Interviewer: What is the target, and where does the binder sit?

Designer: It is a carrier domain-containing protein from Candidatus Gottesmanbacteria, possibly just one domain of it. The binder, a nanobody, covers a helical face and the neighbouring loop, where hydrophobic and charged side chains mix.

Interviewer: The target sequence is: MNNLGSIKNIISEQFGVSDNIIEPDAKLASDLNLTQLEIIDILTILSRKLKFALPDNIDIESIKSVSDIQNLIEENSEDL

The starting nanobody is: EVQLVESGGGLVQAGGSLRLSCVASGIDRKGFHMAWYRQPPGNERDWVATIFGKLYPMADSVKGRFTVSRDNAKNTLYLQMNSLEPEDTATYYCWDYLRDIWGQGTLVTVSS

Computed backbone of the complex, before any changes:
Amino acid sequence: MNNLGSIKNIISEQFGVSDNIIEPDAKLASDLNLTQLEIIDILTILSRKLKFALPDNIDIESIKSVSDIQNLIEENSEDL
Amino acid sequence: EVQLVESGGGLVQAGGSLRLSCVASGIDRKGFHMAWYRQPPGNERDWVATIFGKLYPMADSVKGRFTVSRDNAKNTLYLQMNSLEPEDTATYYCWDYLRDIWGQGTLVTVSS
């Protein structure tokens, strides 16, 4: 939840998605109309801005909702 | 200091092949957070491929002709370019998107 603001900003600014529909349970493909490539772009931008390393074994098919992005960030943030 | 150095560019005839390298120095081995871009003469940088976990998404224009691979022990990313065409002529860059660091580029010229 504490990274939701950053996720919303990137999705809305880069892909023109209305800020008010970017909620944790929103589906990236069906609700936000994002392609797999756009989801990869979002994750690479977030990795850079939030300074977390994406895992080498990341399964893009498992990243389906905004909450999945939140969990990915939390699970891969270093003890900073 | 963290640096990326591309190499392997040169002049090649259409239909030919080249393998580009991107050597990362000063970066640990926690996986590759990198992409290949190219800048044709007089044009903007165009995306070529992204290294995303075990996936290598690629621009439609290079799918089937280009292959990405890596050697983690040497901190090196490779771009194998086959069936080259004159429109592949460009300066090729690697980009570390986690650290926002670009290499200096390596020029590829494909002649007819």

What holds them together?

Designer: Every structure and binding outcome here is computed, not measured. Numbering runs sequentially along each chain, without an antibody scheme. The binder's F52, in CDR2, lies against target I40, L43, T44, L54, I58 and I60. CDR1 and CDR3 flank it, and framework W47 meets target L37.

Interviewer: How does the mutant F52->N/Y97->F fare against the starting design?

Designer: Far worse, in the prediction, with no reliable placement on the target. Polar asparagine replaces the ring covering that hydrophobic patch, while CDR3's Y97, against target T44 and L54, loses its hydroxyl. Losing the ring seems the likelier cause.

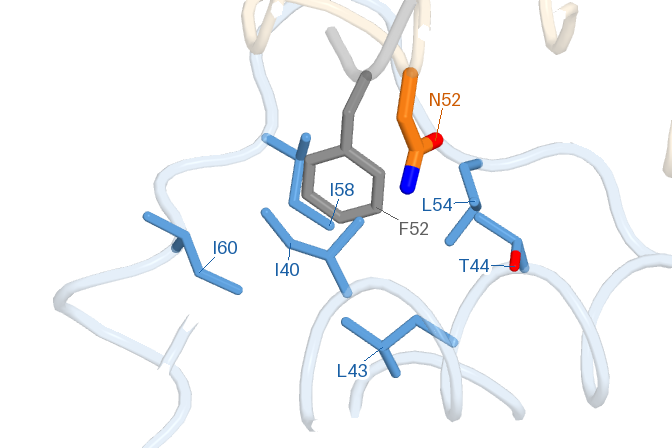
F52->N is overlaid on the earlier pose, with the old side chain gray, the new one orange, and target residues including I40, L43 and I58 blue. Here and below, any dashes link polar atoms that lie close in one sampled model; a bond that most other predictions lack is treated as absent in the text.

Interviewer: In which direction does G31->Y/F52->R push binding?

Designer: Sharply downward, as modelled, and the pose becomes uncertain. CDR1's G31, which grazed target D56, gains a bulky ring, and position 52 gains a charge. Either crowding or burying that charge could be costly.

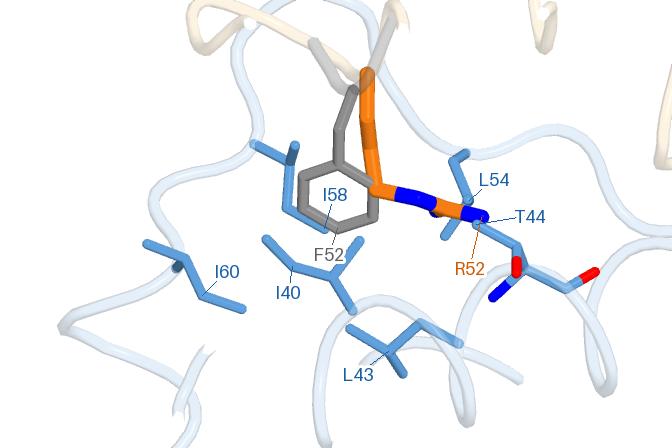
F52->R is overlaid on the earlier pose near target I40, L54 and I60.

Interviewer: Is T50->F/W95->Q enhancing, neutral or detrimental?

Designer: Strongly detrimental to predicted affinity, with no dependable pose. CDR2's T50 had no stable contact and may lack room for a ring. In CDR3, glutamine removes the broad aromatic face that lay against target R48.

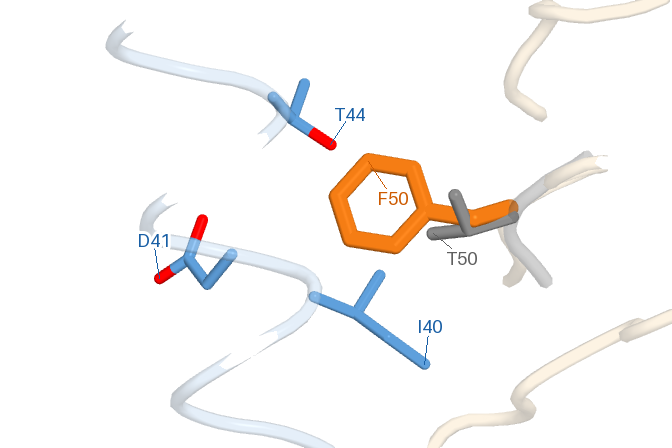
T50->F is shown near target I40, D41 and T44.

Interviewer: Is K30->Y/L98->E likely to gain or lose affinity?

Designer: It is expected to lose a great deal. CDR1 gives up the charge that paired K30 with target E78. CDR3's L98, which brushed target S47, R48, K51 and F52, turns acidic. Without a credible pose, nothing shows the glutamate using those nearby positive charges.

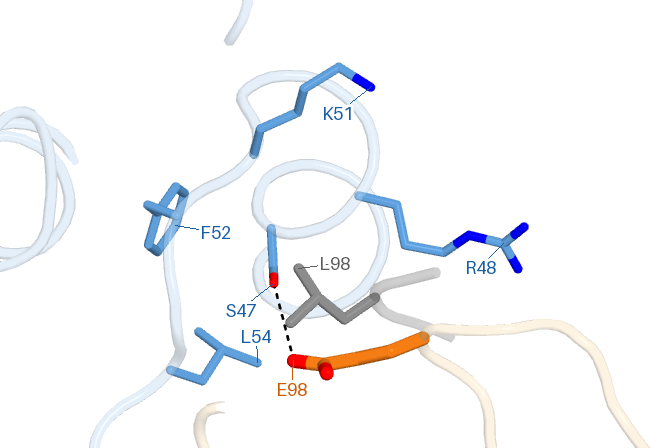
L98->E is shown near target S47, R48 and K51.

Interviewer: How does H33->F/F52->V/Y97->K fare?

Designer: Far worse, by the computation, and no clear complex emerges. CDR1's H33 touched target A53 and hydrogen-bonded to the backbone of target L54, which phenylalanine's side chain cannot do. Valine shrinks position 52 and lysine charges position 97, so any of these could contribute.

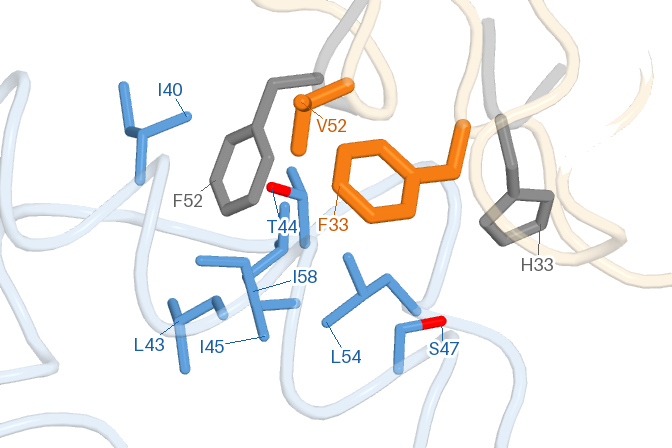
F52->V/H33->F is overlaid on the earlier pose near target I40, T44 and L54.

Interviewer: Which way does G53->L/Y97->F move binding?

Designer: Steeply downward in the prediction, leaving the placement unresolved. CDR2's G53 skimmed target D56 and I58, so leucine may crowd that loop or strain its own. The missing Y97 hydroxyl could also matter.

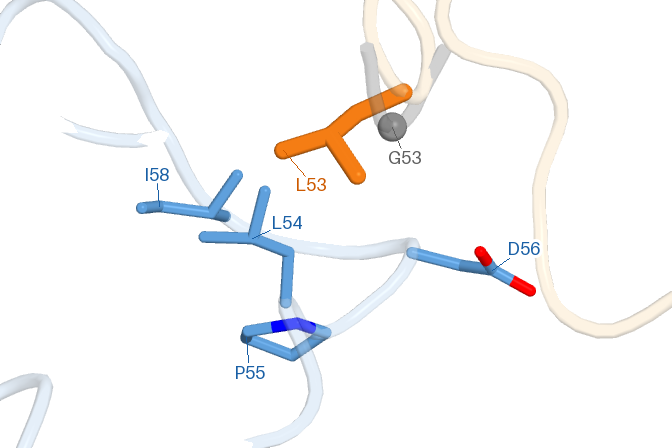
G53->L is shown beside target L54, P55, D56 and I58.

Interviewer: How would you classify G31->A/Y97->L?

Designer: As strongly detrimental to modelled affinity. Alanine adds a methyl near target D56, and leucine replaces the ring against target T44 and L54. Glycine's backbone freedom may matter at 31, but there is no trustworthy pose to check. The starting sequence remains the working design.

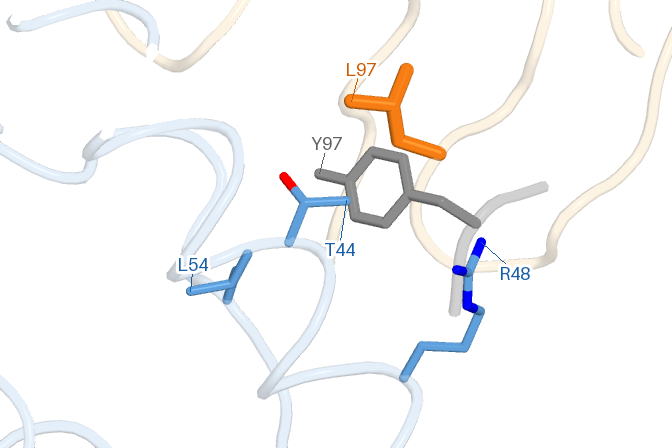
Y97->L is shown with target T44, R48 and L54.

Interviewer: Should P57->L/M58->Y/D100->E gain or lose affinity?

Designer: It is predicted to gain, and becomes the working design. In CDR2, P57 touched target I40, whereas leucine reaches Q36 and L37; position 58 has no lasting contact either way. In CDR3, glutamate keeps aspartate's packing against target R48 and adds a salt bridge, plausibly through its longer reach.

The pose also shifts. Binder K54 gains a backbone-to-backbone hydrogen bond with target I58, binder H33 trades packing against target L54 for D56, and binder W95 leaves target R48. No single mutation can take the credit.

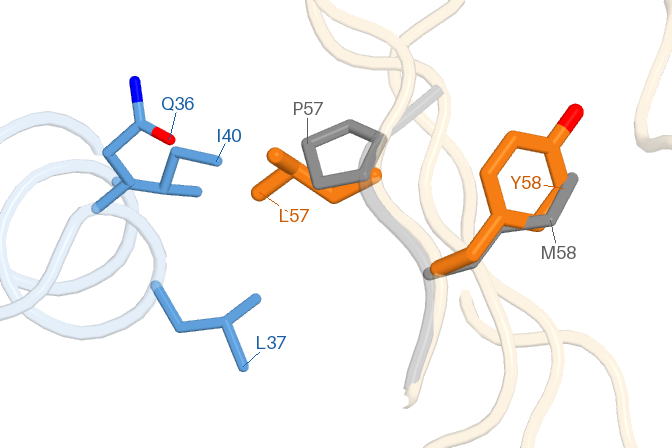
P57->L/M58->Y is shown near target Q36, L37 and I40, with the old binder overlaid on the new pose.

Interviewer: How does L55->N/E100->Y fare against that working design?

Designer: About equally in the prediction, so it is not kept. CDR2's L55 lay against target Q36, I60 and E61; asparagine hydrogen-bonds to target D59 and the I60 backbone. Tyrosine still touches target R48 but loses the salt bridge. A gain and a loss may cancel.

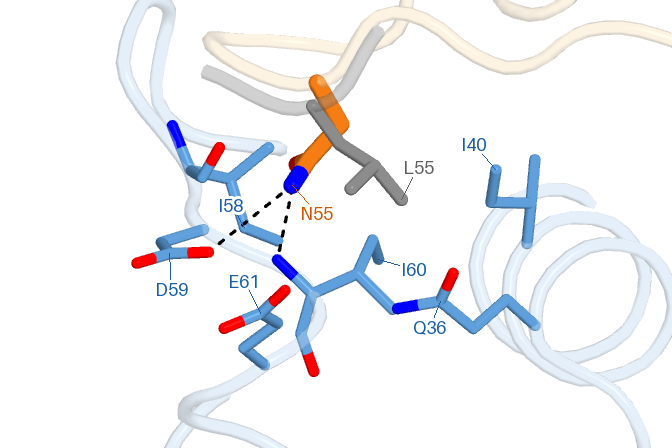
L55->N is shown with target Q36, D59, I60 and E61.

Interviewer: Where does H33->V/K54->L push binding?

Designer: Downward, as computed. Position 33 moves from target D56 to T44. Leucine at 54 loses lysine's contact with target N57 and the backbone bond to I58. That bond needs no particular side chain, so its loss suggests the loop sits differently.

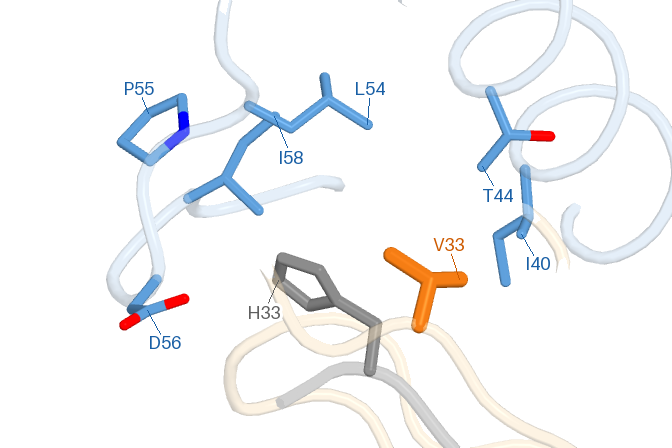
H33->V is shown with target T44, P55 and D56.

Interviewer: Is G31->S/T50->Y/F52->S enhancing, neutral or detrimental?

Designer: Severely detrimental in the model, with no convincing pose. G31's backbone bonded to target D56, T50 lightly touched target L37 and I40, and F52 covered the hydrophobic patch. Serine probably covers that patch poorly, though added bulk at 31 or 50 could also hurt.

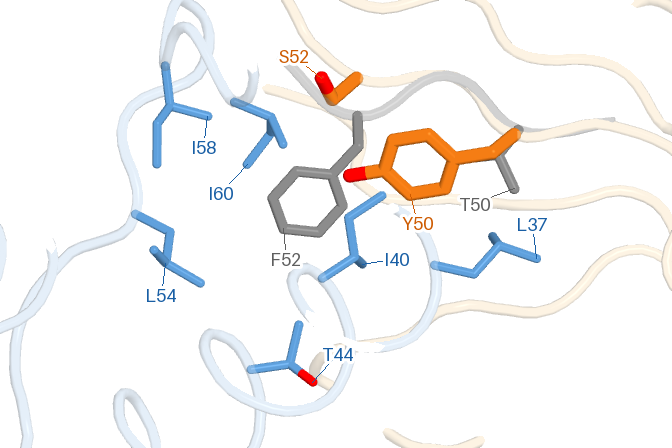
F52->S/T50->Y is overlaid on the earlier pose near target L37, I40 and I58.

Interviewer: Is T50->Y/G53->L likely to gain or lose?

Designer: It is expected to lose heavily, and cannot be placed reliably. Both small residues sat just against the target, G53 beside its D56, N57 and I58. Binder F52 is retained, suggesting that bulk around it is enough to disrupt the fit.

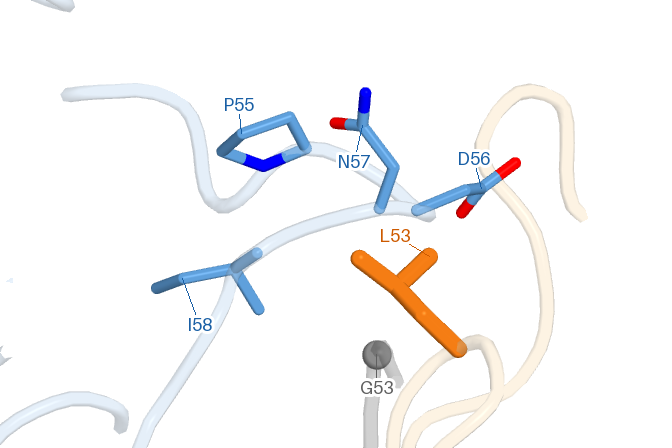
G53->L is overlaid on the earlier pose beside target P55, D56, N57 and I58.

Interviewer: How does H33->W/K54->E/L55->V compare?

Designer: It fares far worse in the prediction. Tryptophan extends histidine's contact with target D56 to L54, P55 and I58. However, position 54 loses its backbone bond to target I58, and valine keeps only target I60. Glutamate may also be repelled by this acidic loop. More contact at one position need not improve the whole.

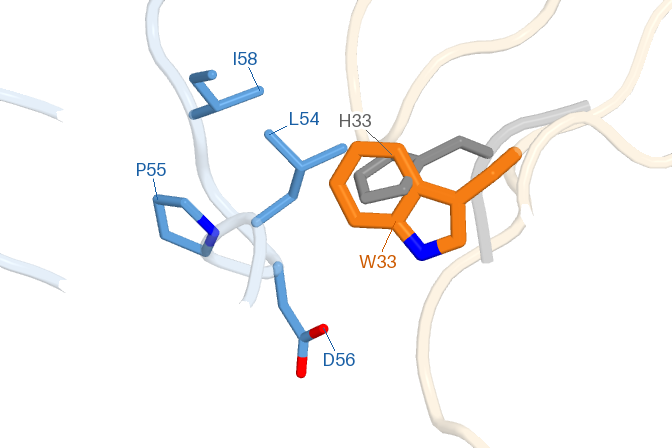
H33->W is shown with target L54, P55, D56 and I58.

Interviewer: In which direction does F32->Y/G53->Q take binding?

Designer: Downward, as modelled. Glutamine packs against the loop that glycine only grazed and bonds to the backbone of target P55. But CDR1's position 32 loses its backbone bond to target D56, and binder F52 leaves target T44 and I60. Those losses may outweigh the additions.

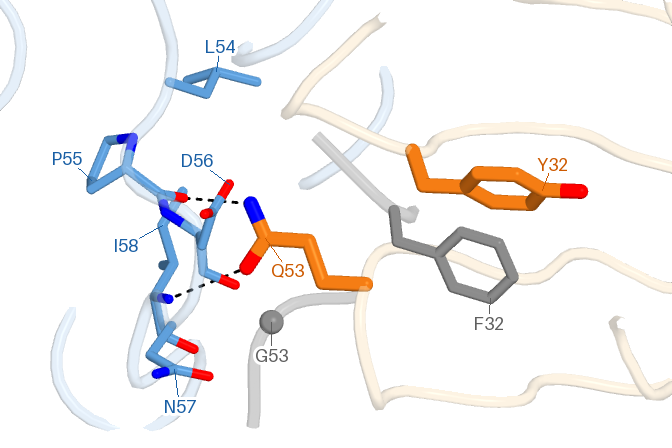
G53->Q/F32->Y is shown beside target P55, D56 and I58.

Interviewer: How would you classify L55->H/Y97->W?

Designer: Strongly detrimental to predicted affinity. Histidine puts a polar ring where leucine met target Q36, I60 and E61, and tryptophan enlarges the residue against target I40 and T44. Poor fit is possible, but the pose is too uncertain to say.

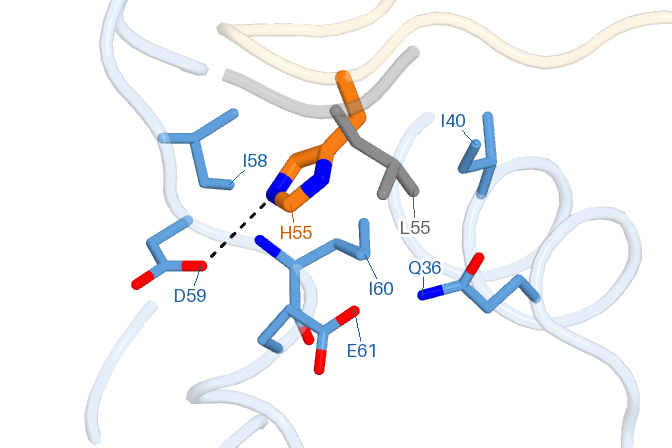
L55->H is shown near target Q36, D59, I60 and E61.

Interviewer: Would F32->L/H33->Y/Y97->S gain or lose affinity?

Designer: A large loss is predicted, with no settled pose. Both CDR1 residues contacted target D56, and serine removes most of the side chain covering target I40 and T44. Lost packing or crowding at 33 could be responsible.

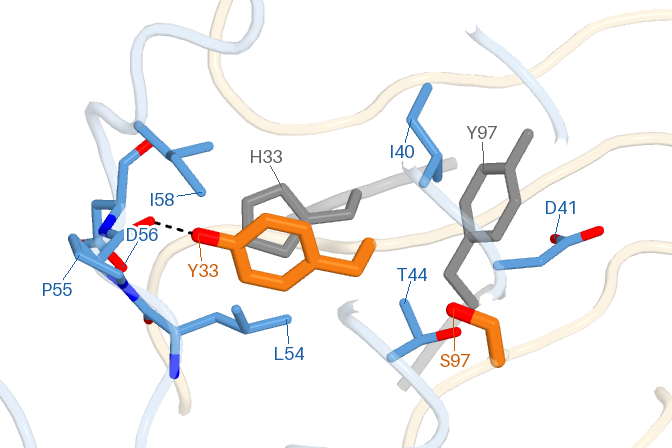
H33->Y/Y97->S is shown with target I40, T44 and D56.

Interviewer: How does F32->V/L55->S fare?

Designer: Better, by the prediction, and both mutations join the working design. Valine packs against target D56, replacing a backbone hydrogen bond. Serine keeps leucine's contact with target I60 and bonds to that residue's backbone and to target D59. A small hydroxyl seems to suit this polar edge, though its effect is not isolated. Binder F52 also regains target L43, and binder L57 trades target L37 for I40.

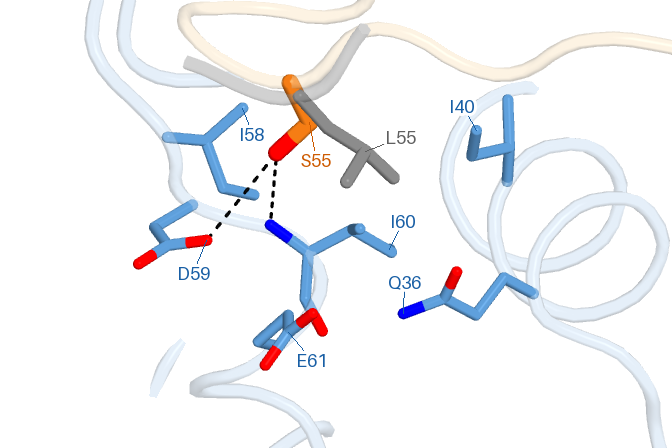
L55->S is shown with target D59, I60 and E61.

Interviewer: Which way does R29->E/V32->L/Y97->L push binding?

Designer: Nowhere much; predicted binding holds, and the working design stays. CDR1's position 29 has no consistent contact before or after, and 32 still meets target D56. Leucine at 97 keeps target T44 but loses I40, while binder H33 loses its bond to target P55. The ring at 97 is dispensable here, which casts suspicion on G31->A in the earlier pairing, although the background differs.

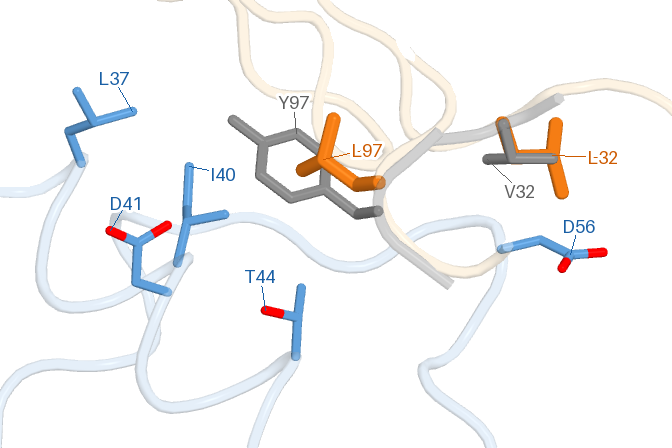
Y97->L/V32->L is shown with target I40, T44 and D56.

Interviewer: Which design comes out best overall?

Designer: The one carrying F32->V/L55->S/P57->L/M58->Y/D100->E. It is predicted to bind far better than the start, with moderate confidence in its interface. Its sequence is: EVQLVESGGGLVQAGGSLRLSCVASGIDRKGVHMAWYRQPPGNERDWVATIFGKSYLYADSVKGRFTVSRDNAKNTLYLQMNSLEPEDTATYYCWDYLREIWGQGTLVTVSS

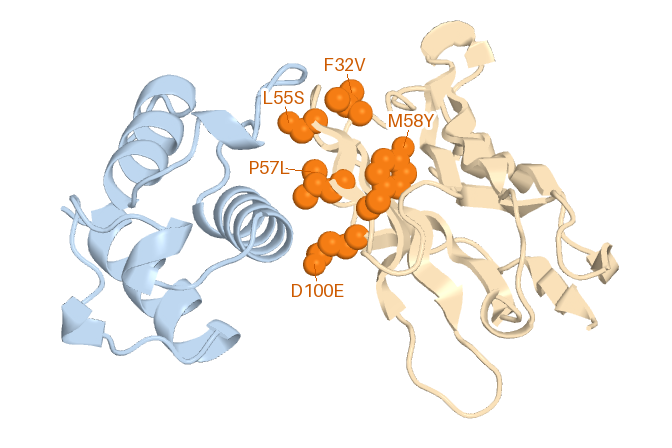
The whole final complex shows the target in pale blue, the binder in pale orange, and side chains that differ from the start as orange spheres.

Interviewer: What does this target want from a binder?

Designer: The predictions favor phenylalanine at binder 52, over the hydrophobic patch around target I40, L43 and I58. Binder W47, L57, Y97 and L98 extend that packing, with leucine also tolerated at 97.

Along the target loop, they favor valine or perhaps leucine at binder 32 against target D56, plus hydrogen bonds: binder H33 to the target P55 backbone, the binder K54 backbone to target I58, and a small polar residue at binder 55 to target D59 and I60. Glutamate at binder 100 complements target R48.

They disfavor small or polar replacements at binder 52, larger residues at G31, T50 and G53, and changes that break the backbone pairing at 54. Because every mutant combines mutations, these preferences for individual positions remain inferences.